Q: The target is the pilus assembly protein CpaE from Chloroflexota.

Target sequence: MIPLSLAQQLKSAGLIWRTNNYDFFAIPERGLDDRVFVLADMMAYTELVQGWPVVAFHGTAEWALDYILTSEVVWVPTEEQLRLALLEQLRAAGDEAEFSLEAGAEGYRLIIPGHGEPLFIAAPTAGEAYGQALLHLLRQP

Starting minibinder: NNLNEEKVGFMVELEEKKEYVYLHVVKIIEKGGKKERLPFTLPYPKGEMSLRDIAKEAVSIVRAQ

Backbone model:
């Protein structure tokens, strides 16, 4: 999994979580920092409360709330989800959605060719490389 | 109020280590306004299944109980 700090940065930069079963998420600033939960119908699931999307929790006394707004949780995307989100972002920018990933003894290097200056990202994992590249693109005006 | 009604829920947390992914499951049984927590852990070797497929498998095992 990527660091929770990177997941939080991605959310702040505008990454939208379109919830699906078996996605992972974190709840910052509720005494649950560093814990990663699984979204599933029996455990933590989505519903509407007065028209607002929430993550609802089955029967736990560990929570201050029976539910929390999806805007208040942090999606922790997998490597595959980050790769697909990066490709989506590149396509939306009108690019050919191309990149190369090199694996080595010291980690990964991601290369995104551009119309001018290529983007280079070095990270210890492929997921973090994709996540950092996605963050860079989301922060563009 | 139905104090004899038993409600069963689960909480699943992901822990990723170097060679294994652990799904920490807490079965939550609510009866008569009281909650019991029954923890167990499902280990999965890395590299055979995606993380979301592991989560799906773990939830499937939990649902069968």
């Amino acid at each position: 999994m990527i660091p929770l700090s990177l997941a939080q940065q991605l959310k702040s930069a505008g990454l939208i979580w379109r919830t699906n079963n078996y996605d992972f998420f974190a709840i910052p600033e509720r005494g649950l920092d560093d814990r990663v939960f699984v979204l599933a119908d029996m455990m933590a699931y989505t519903e509407l409360v007065q028209g607002w999307p929430v993550v609802a929790f089955h029967g736990t006394a560990e929570w201050a709330l029976d539910y929390i707004l999806t805007s208040e949780v942090v999606w922790v995307p997998t490597e595959e989800q980050l790769r697909l989100a990066l490709l989506e972002q590149l396509r939306a920018a009108g690019d050919e959605a191309e990149f190369s990933l090199e694996a080595g003894a010291e980690g990964y290097r991601l290369i995104i060719p551009g119309h001018g200056e290529p983007l280079f990202i070095a990270a210890p994992t492929a997921g973090e490389a994709y996540g950092q590249a996605l963050l860079h693109l989301l922060r563009q005006p | 109020n139905n104090l004899n009604e038993e409600k069963v829920g689960f909480m699943v947390e992901l822990e990723e280590k170097k060679e294994y992914v652990y799904l920490h499951v807490v079965k939550i049984i609510e009866k008569g306004g009281k909650k019991e927590r029954l923890p167990f852990t499902l280990p999965y070797p890395k590299g055979e299944m995606s993380l979301r497929d592991i989560a799906k498998e773990a939830v499937s095992i939990v649902r069968a109980q």

All structures and binding changes here are computed predictions, not laboratory measurements.

In the first trial, does R37H with R52M weaken predicted binding?

A: Yes, greatly. In the starting binder, Arg37 on strand 3 forms a salt bridge with target Glu62, and Arg52 on the helix forms one with target Asp23. The variant has no reliable pose. Losing those charges may matter, but the replacements can't be judged separately.

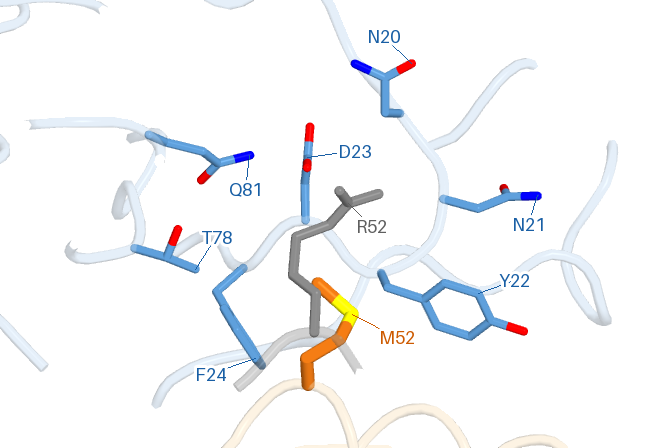
R52M near target Asn21, Tyr22, Asp23 and Thr78, with the old side chain gray, the new one orange and target residues blue. Dashes in these pictures mark polar contacts in a single prediction; only those that persist from model to model count as bonds in the text.

Q: Is the variant with L23Y and A55I expected to hold on as well as before?

A: No, far less well. Binder Leu23 on strand 2 grazes target Val38, while the helix's Ala55 rests against target Phe24 and Val38. Larger side chains may crowd this spot, though no dependable pose emerges to show it.

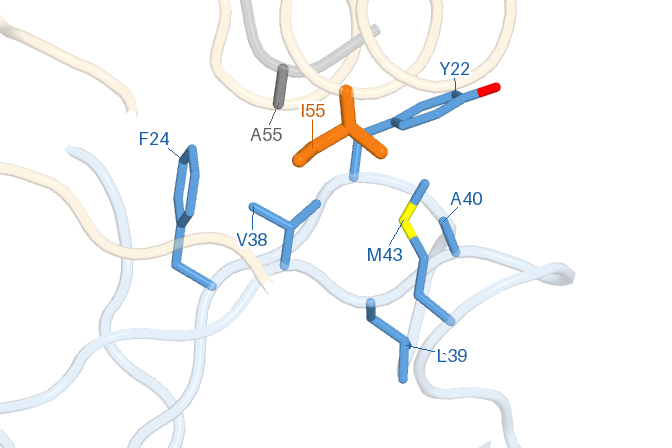
A55I, with the variant laid onto the earlier pose, near target Tyr22, Phe24 and Val38.

Q: Any predicted benefit from L14I?

A: None, it's a liability. Binder Leu14 on strand 1 nestles among target Met1, Phe24 and Val36, sharing a backbone hydrogen bond with the last. Isoleucine is similarly hydrophobic, yet the binder's placement becomes uncertain, and the contacts don't say why.

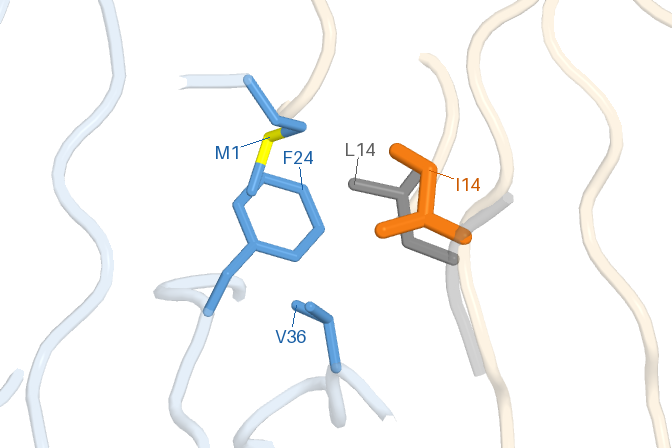
L14I near target Met1, Phe24 and Val36.

Q: Is modelled binding gained or reduced with R63Y?

A: Sharply reduced. Arg63 on the binder's helix lies against target Met42. With tyrosine there is no convincing pose, perhaps because a rigid ring fits less readily than a flexible chain.

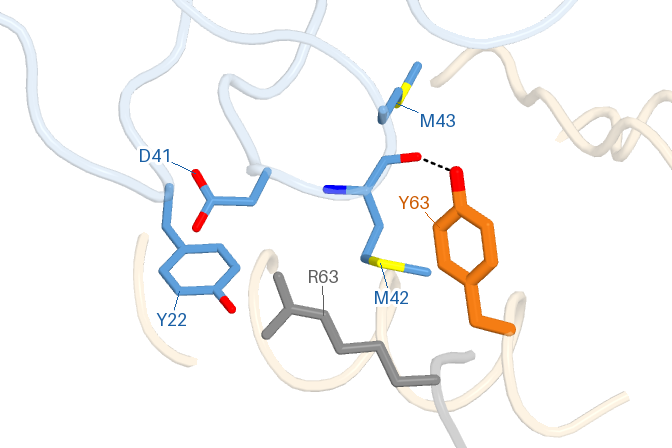
R63Y near target Asp41, Met42 and Met43.

Q: What is the impact of F10A on predicted binding strength?

A: It increases. Binder Phe10 on strand 1 touches target Met42 and Met43. Alanine keeps the Met43 contact and adds a backbone hydrogen bond to Met42, which binder Val59 and Val62 now reach too. Removing the ring may let the backbones approach. This variant becomes the parent sequence.

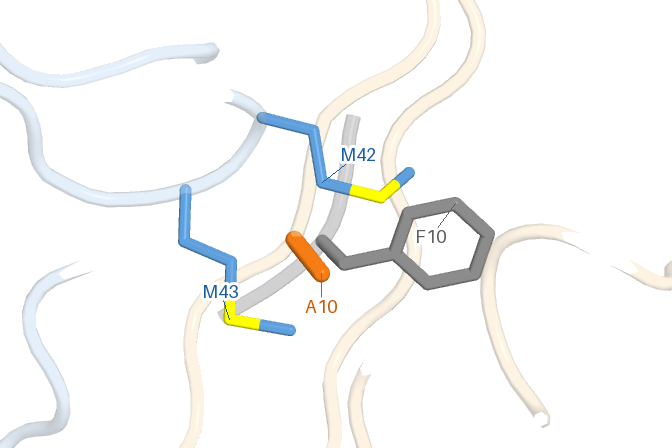
F10A near target Met42 and Met43.

Q: Does L14Y with A55W weaken predicted binding?

A: Yes, severely. Binder Leu14 and Ala55 both contact target Phe24, within a hydrophobic patch that includes Val36 and Val38. The variant can't be placed reliably. Two large rings may overfill the patch, though either could be responsible.

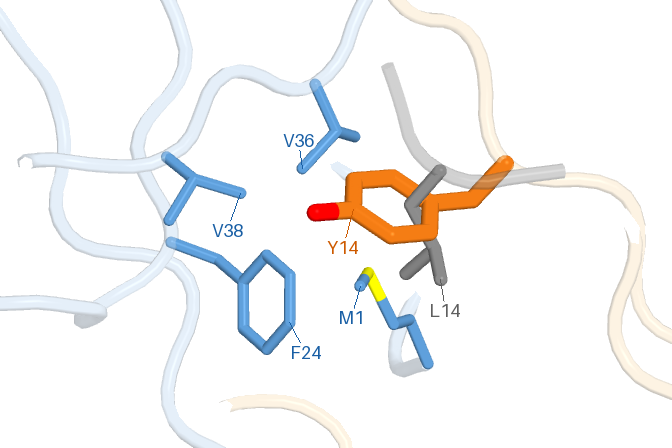
L14Y near target Met1, Phe24, Val36 and Val38.

Q: Does the E13W variant still hold on as well in the predictions?

A: No, less well. Binder Glu13 on strand 1 forms a salt bridge with target Arg35 and touches Phe37. Tryptophan leans on target Arg35 and Val36 but offers no matching charge. Binder Val12 also loses its backbone bond and packing with target Val38, suggesting a disturbed strand pairing.

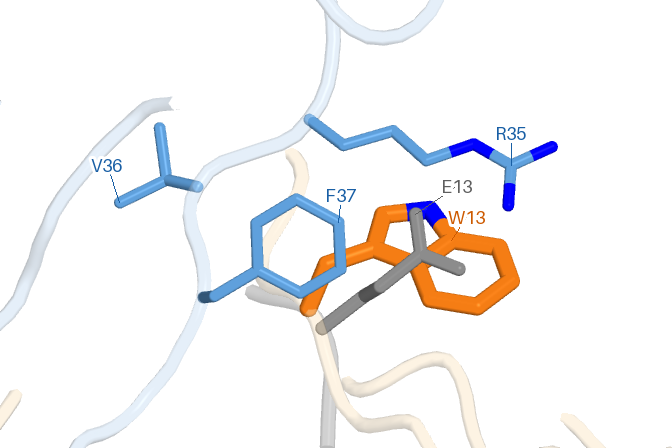
E13W near target Arg35, Val36 and Phe37.

Q: Any computed benefit from E16V?

A: None, it's a major liability. Binder Glu16 on strand 1 hydrogen-bonds to the backbone of target Met1. Valine's side chain cannot do that, which may explain why no trustworthy pose appears.

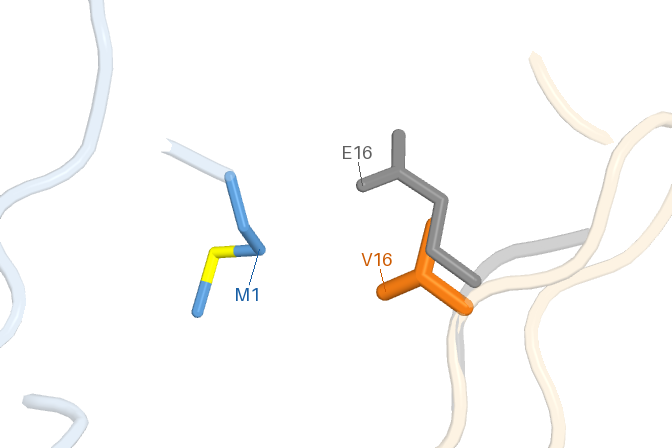
E16V near target Met1.

Q: Is predicted binding gained or reduced with L14I and R52Q together?

A: Gained. Binder Ile14 keeps leucine's contacts. Binder Gln52 trades the salt bridge with target Asp23 for a hydrogen bond, bonds to the target backbone at Tyr22 instead of Asn21, and adds contact with target Phe24. L14I alone hurts the starting design, so glutamine may be helping, but it is never tried alone and the background now includes F10A. Both replacements join the parent sequence.

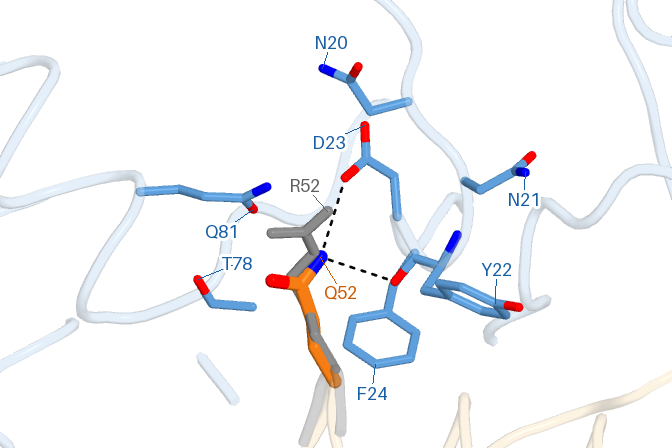
R52Q near target Asn21, Tyr22, Asp23, Phe24 and Thr78.

Q: How do G9S and A10L together affect modelled binding strength?

A: It increases, though the contacts don't explain why. On binder strand 1, Ser9 only brushes target Met42, much as glycine does, and Leu10 gives up alanine's backbone bond to that residue. Binder Ile14 gains contact with target Val38, but other packing is lost, including binder Ala55 against target Phe24. Both replacements are carried forward.

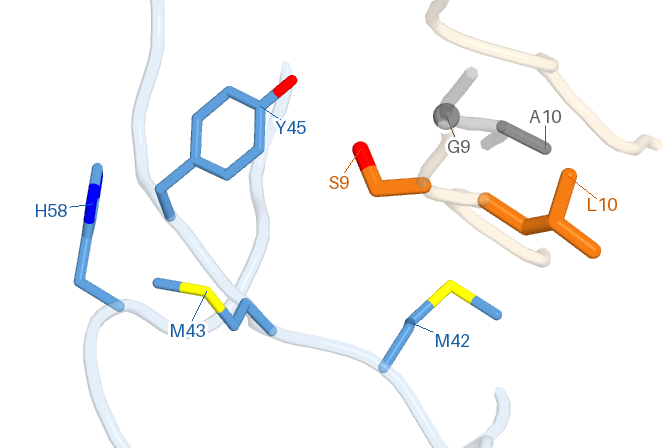
A10L and G9S near target Met42, Met43 and His58.

Q: Does E13I with R63H weaken predicted binding?

A: Yes, by a wide margin, leaving the pose unresolved. Binder Glu13 pairs with target Arg35, whereas binder Arg63 now only skims target Asp41 and Met42. The lost salt bridge is a plausible cause, but histidine may contribute.

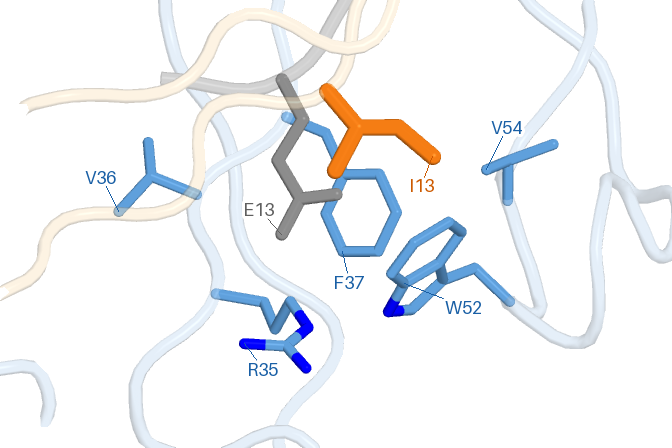
E13I near target Arg35, Val36 and Phe37.

Q: Is the V59L variant expected to hold on as well as the parent sequence?

A: No, much less well. Valine and leucine at this position on the binder's helix both rest on target Tyr22, so the contacts leave the drop unexplained.

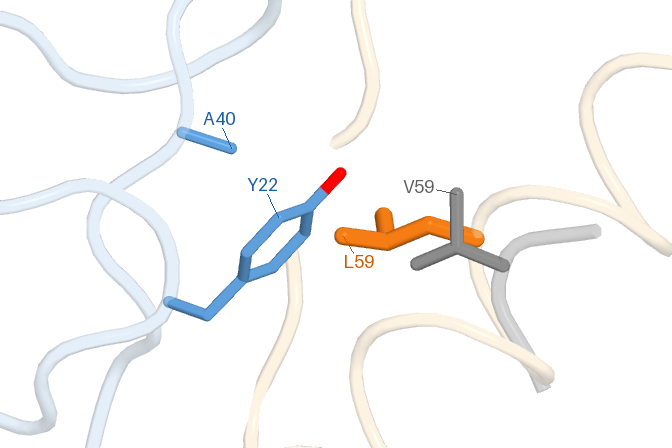
V59L near target Tyr22 and Ala40.

Q: Any predicted benefit from K35F?

A: None, it's a large setback. Neither lysine nor phenylalanine at this site on binder strand 3 touches the target consistently. The binder shifts and its Met11 meets target Met43, but that doesn't account for the loss.

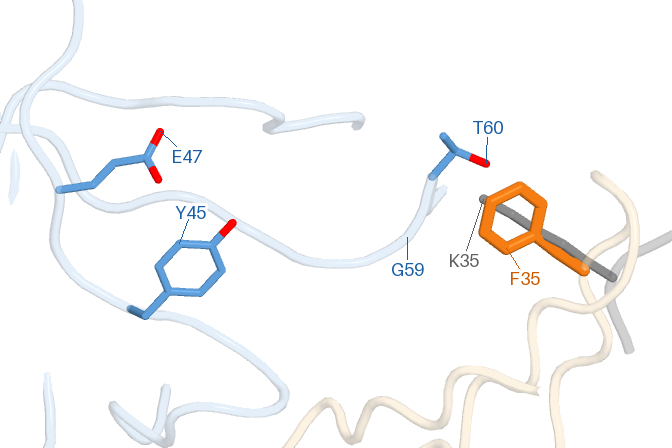
K35F with target Tyr45, Glu47, Gly59 and Thr60.

Q: Is computed binding gained or reduced with M11R?

A: Reduced. Binder Met11 on strand 1 makes only glancing contact with target Met42. Arginine reaches target Met43 and Trp63 but brings its positive charge near target Arg35, and repulsion may outweigh the added packing.

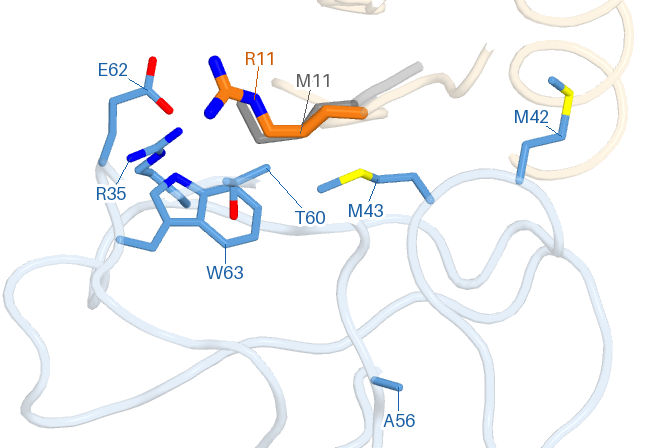
M11R near target Arg35, Met42, Met43 and Trp63.

Q: What does V12M do to predicted binding strength?

A: It lowers it. Methionine on binder strand 1 keeps valine's backbone bond and packing with target Val38, and binder Leu10 even gains a backbone bond to target Met42. The contacts offer no clear reason for the decline.

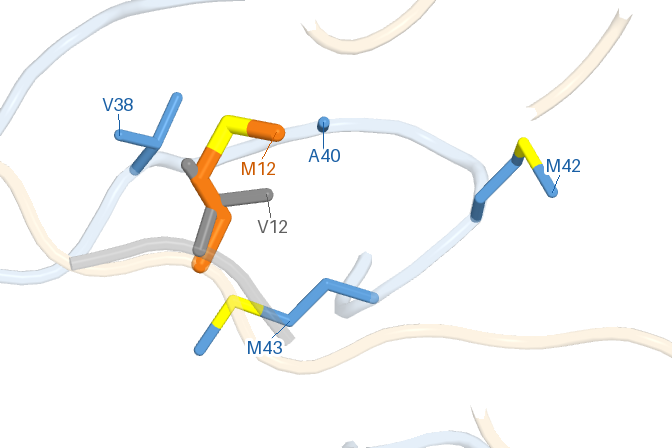
V12M near target Val38, Ala40, Met42 and Met43.

Q: Does E16Q with L51Y weaken modelled binding?

A: Yes, greatly, and no credible pose remains. Binder Glu16 bonds to target Met1, while Leu51 on the binder's helix sits against target Met1 and Phe24. Both replacements could disturb this corner, and this trial can't separate them.

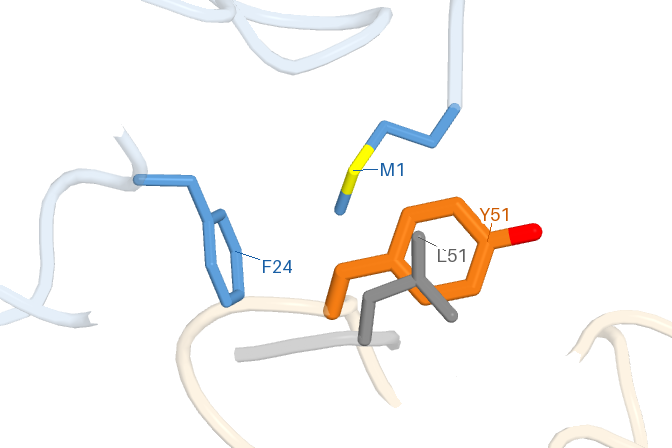
L51Y near target Met1 and Phe24.

Q: With E16Q alone, is the binder predicted to hold on as well as before?

A: No, far less well. Glutamine loses the hydrogen bond to target Met1. The binder shifts, and its Val12 and Ile14 lose their backbone bonds to target Val38 and Val36. Since glutamine is about glutamate's size, and valine also fares badly, the negative charge probably matters.

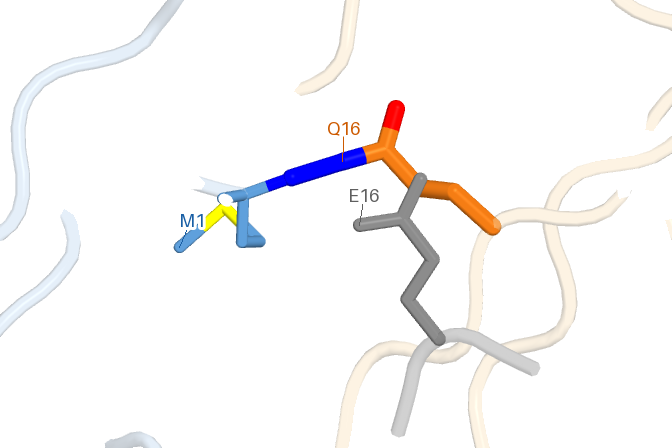
E16Q near target Met1.

Q: Any expected benefit from V12W with E13V?

A: None, the pair is a serious liability, with no settled pose. Tryptophan may be too bulky where binder Val12 meets target Val38, and valine can't keep binder Glu13's salt bridge to target Arg35. Either or both could matter.

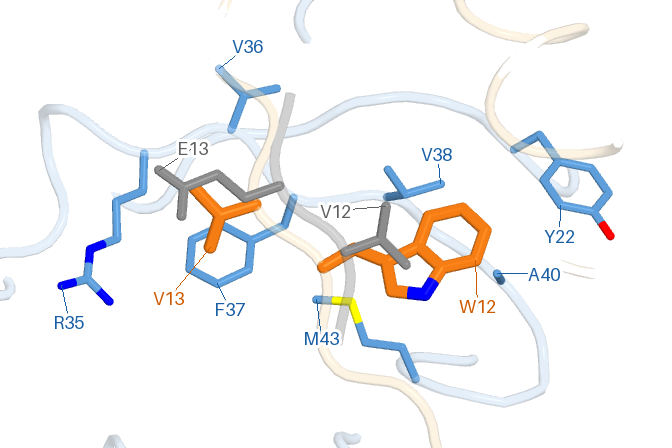
V12W and E13V near target Arg35, Phe37, Val38 and Met43.

Q: Is predicted binding gained or reduced with L10R?

A: Heavily reduced. Binder Leu10 lightly touches target Met42, whereas arginine finds no lasting partner. The pose moves, and new contacts, such as binder Ser9 with target His58, don't compensate. A charge may be unwelcome beside this nonpolar surface.

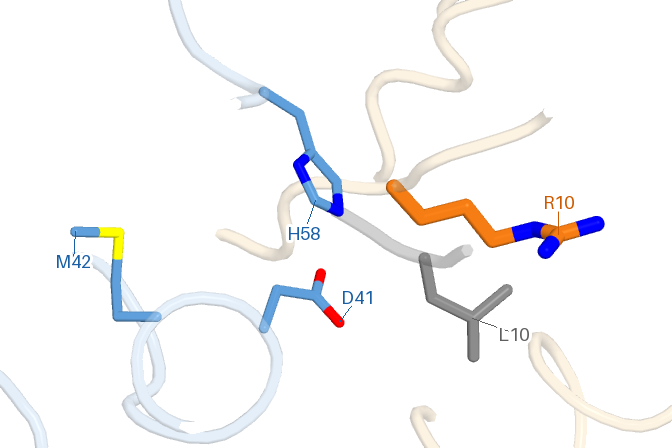
L10R near target Asp41, Met42 and His58.

Q: Which design comes out best overall?

A: The one carrying G9S, F10L (by way of alanine), L14I and R52Q. It is predicted to bind far better than the start, with a confidently modelled interface.

Final sequence: NNLNEEKVSLMVEIEEKKEYVYLHVVKIIEKGGKKERLPFTLPYPKGEMSLQDIAKEAVSIVRAQ

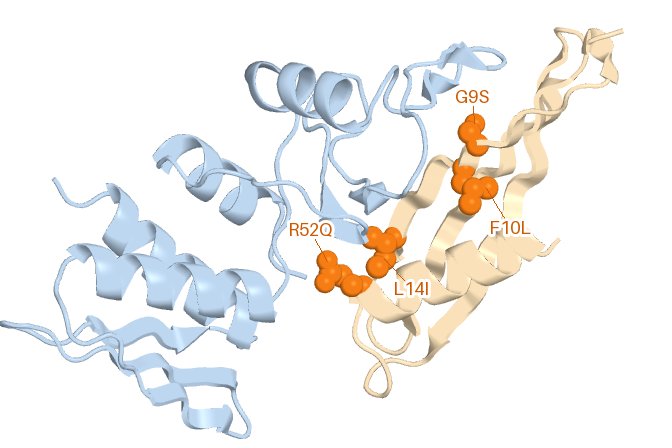
The whole final complex, with the target pale blue, the binder pale orange and side chains that differ from the start as orange spheres.

Q: What does this target want from a binder?

A: The predictions favor a binder strand that pairs its backbone with target Val36 and Val38, using moderately sized hydrophobic residues: valine at 12 and, when Gln52 is present, isoleucine at 14. They also favor glutamates on that strand, at 13 for target Arg35 and at 16 for the backbone of target Met1.

On the binder's helix, they favor Leu51 against target Met1 and Phe24, a small Ala55 over target Val38, and Lys56 and Val59 beside target Tyr22. Binder Gln52 supplies hydrogen bonds to target Tyr22 and Asp23. Its benefit is seen only together with binder Ile14, just as Ser9 and Leu10 are supported only as a pair.

The predictions argue against removing either glutamate's charge, placing arginine at binder position 10 or 11, or enlarging side chains that face the hydrophobic patch, even from valine to leucine. Extra contacts alone are no assurance of better predicted binding.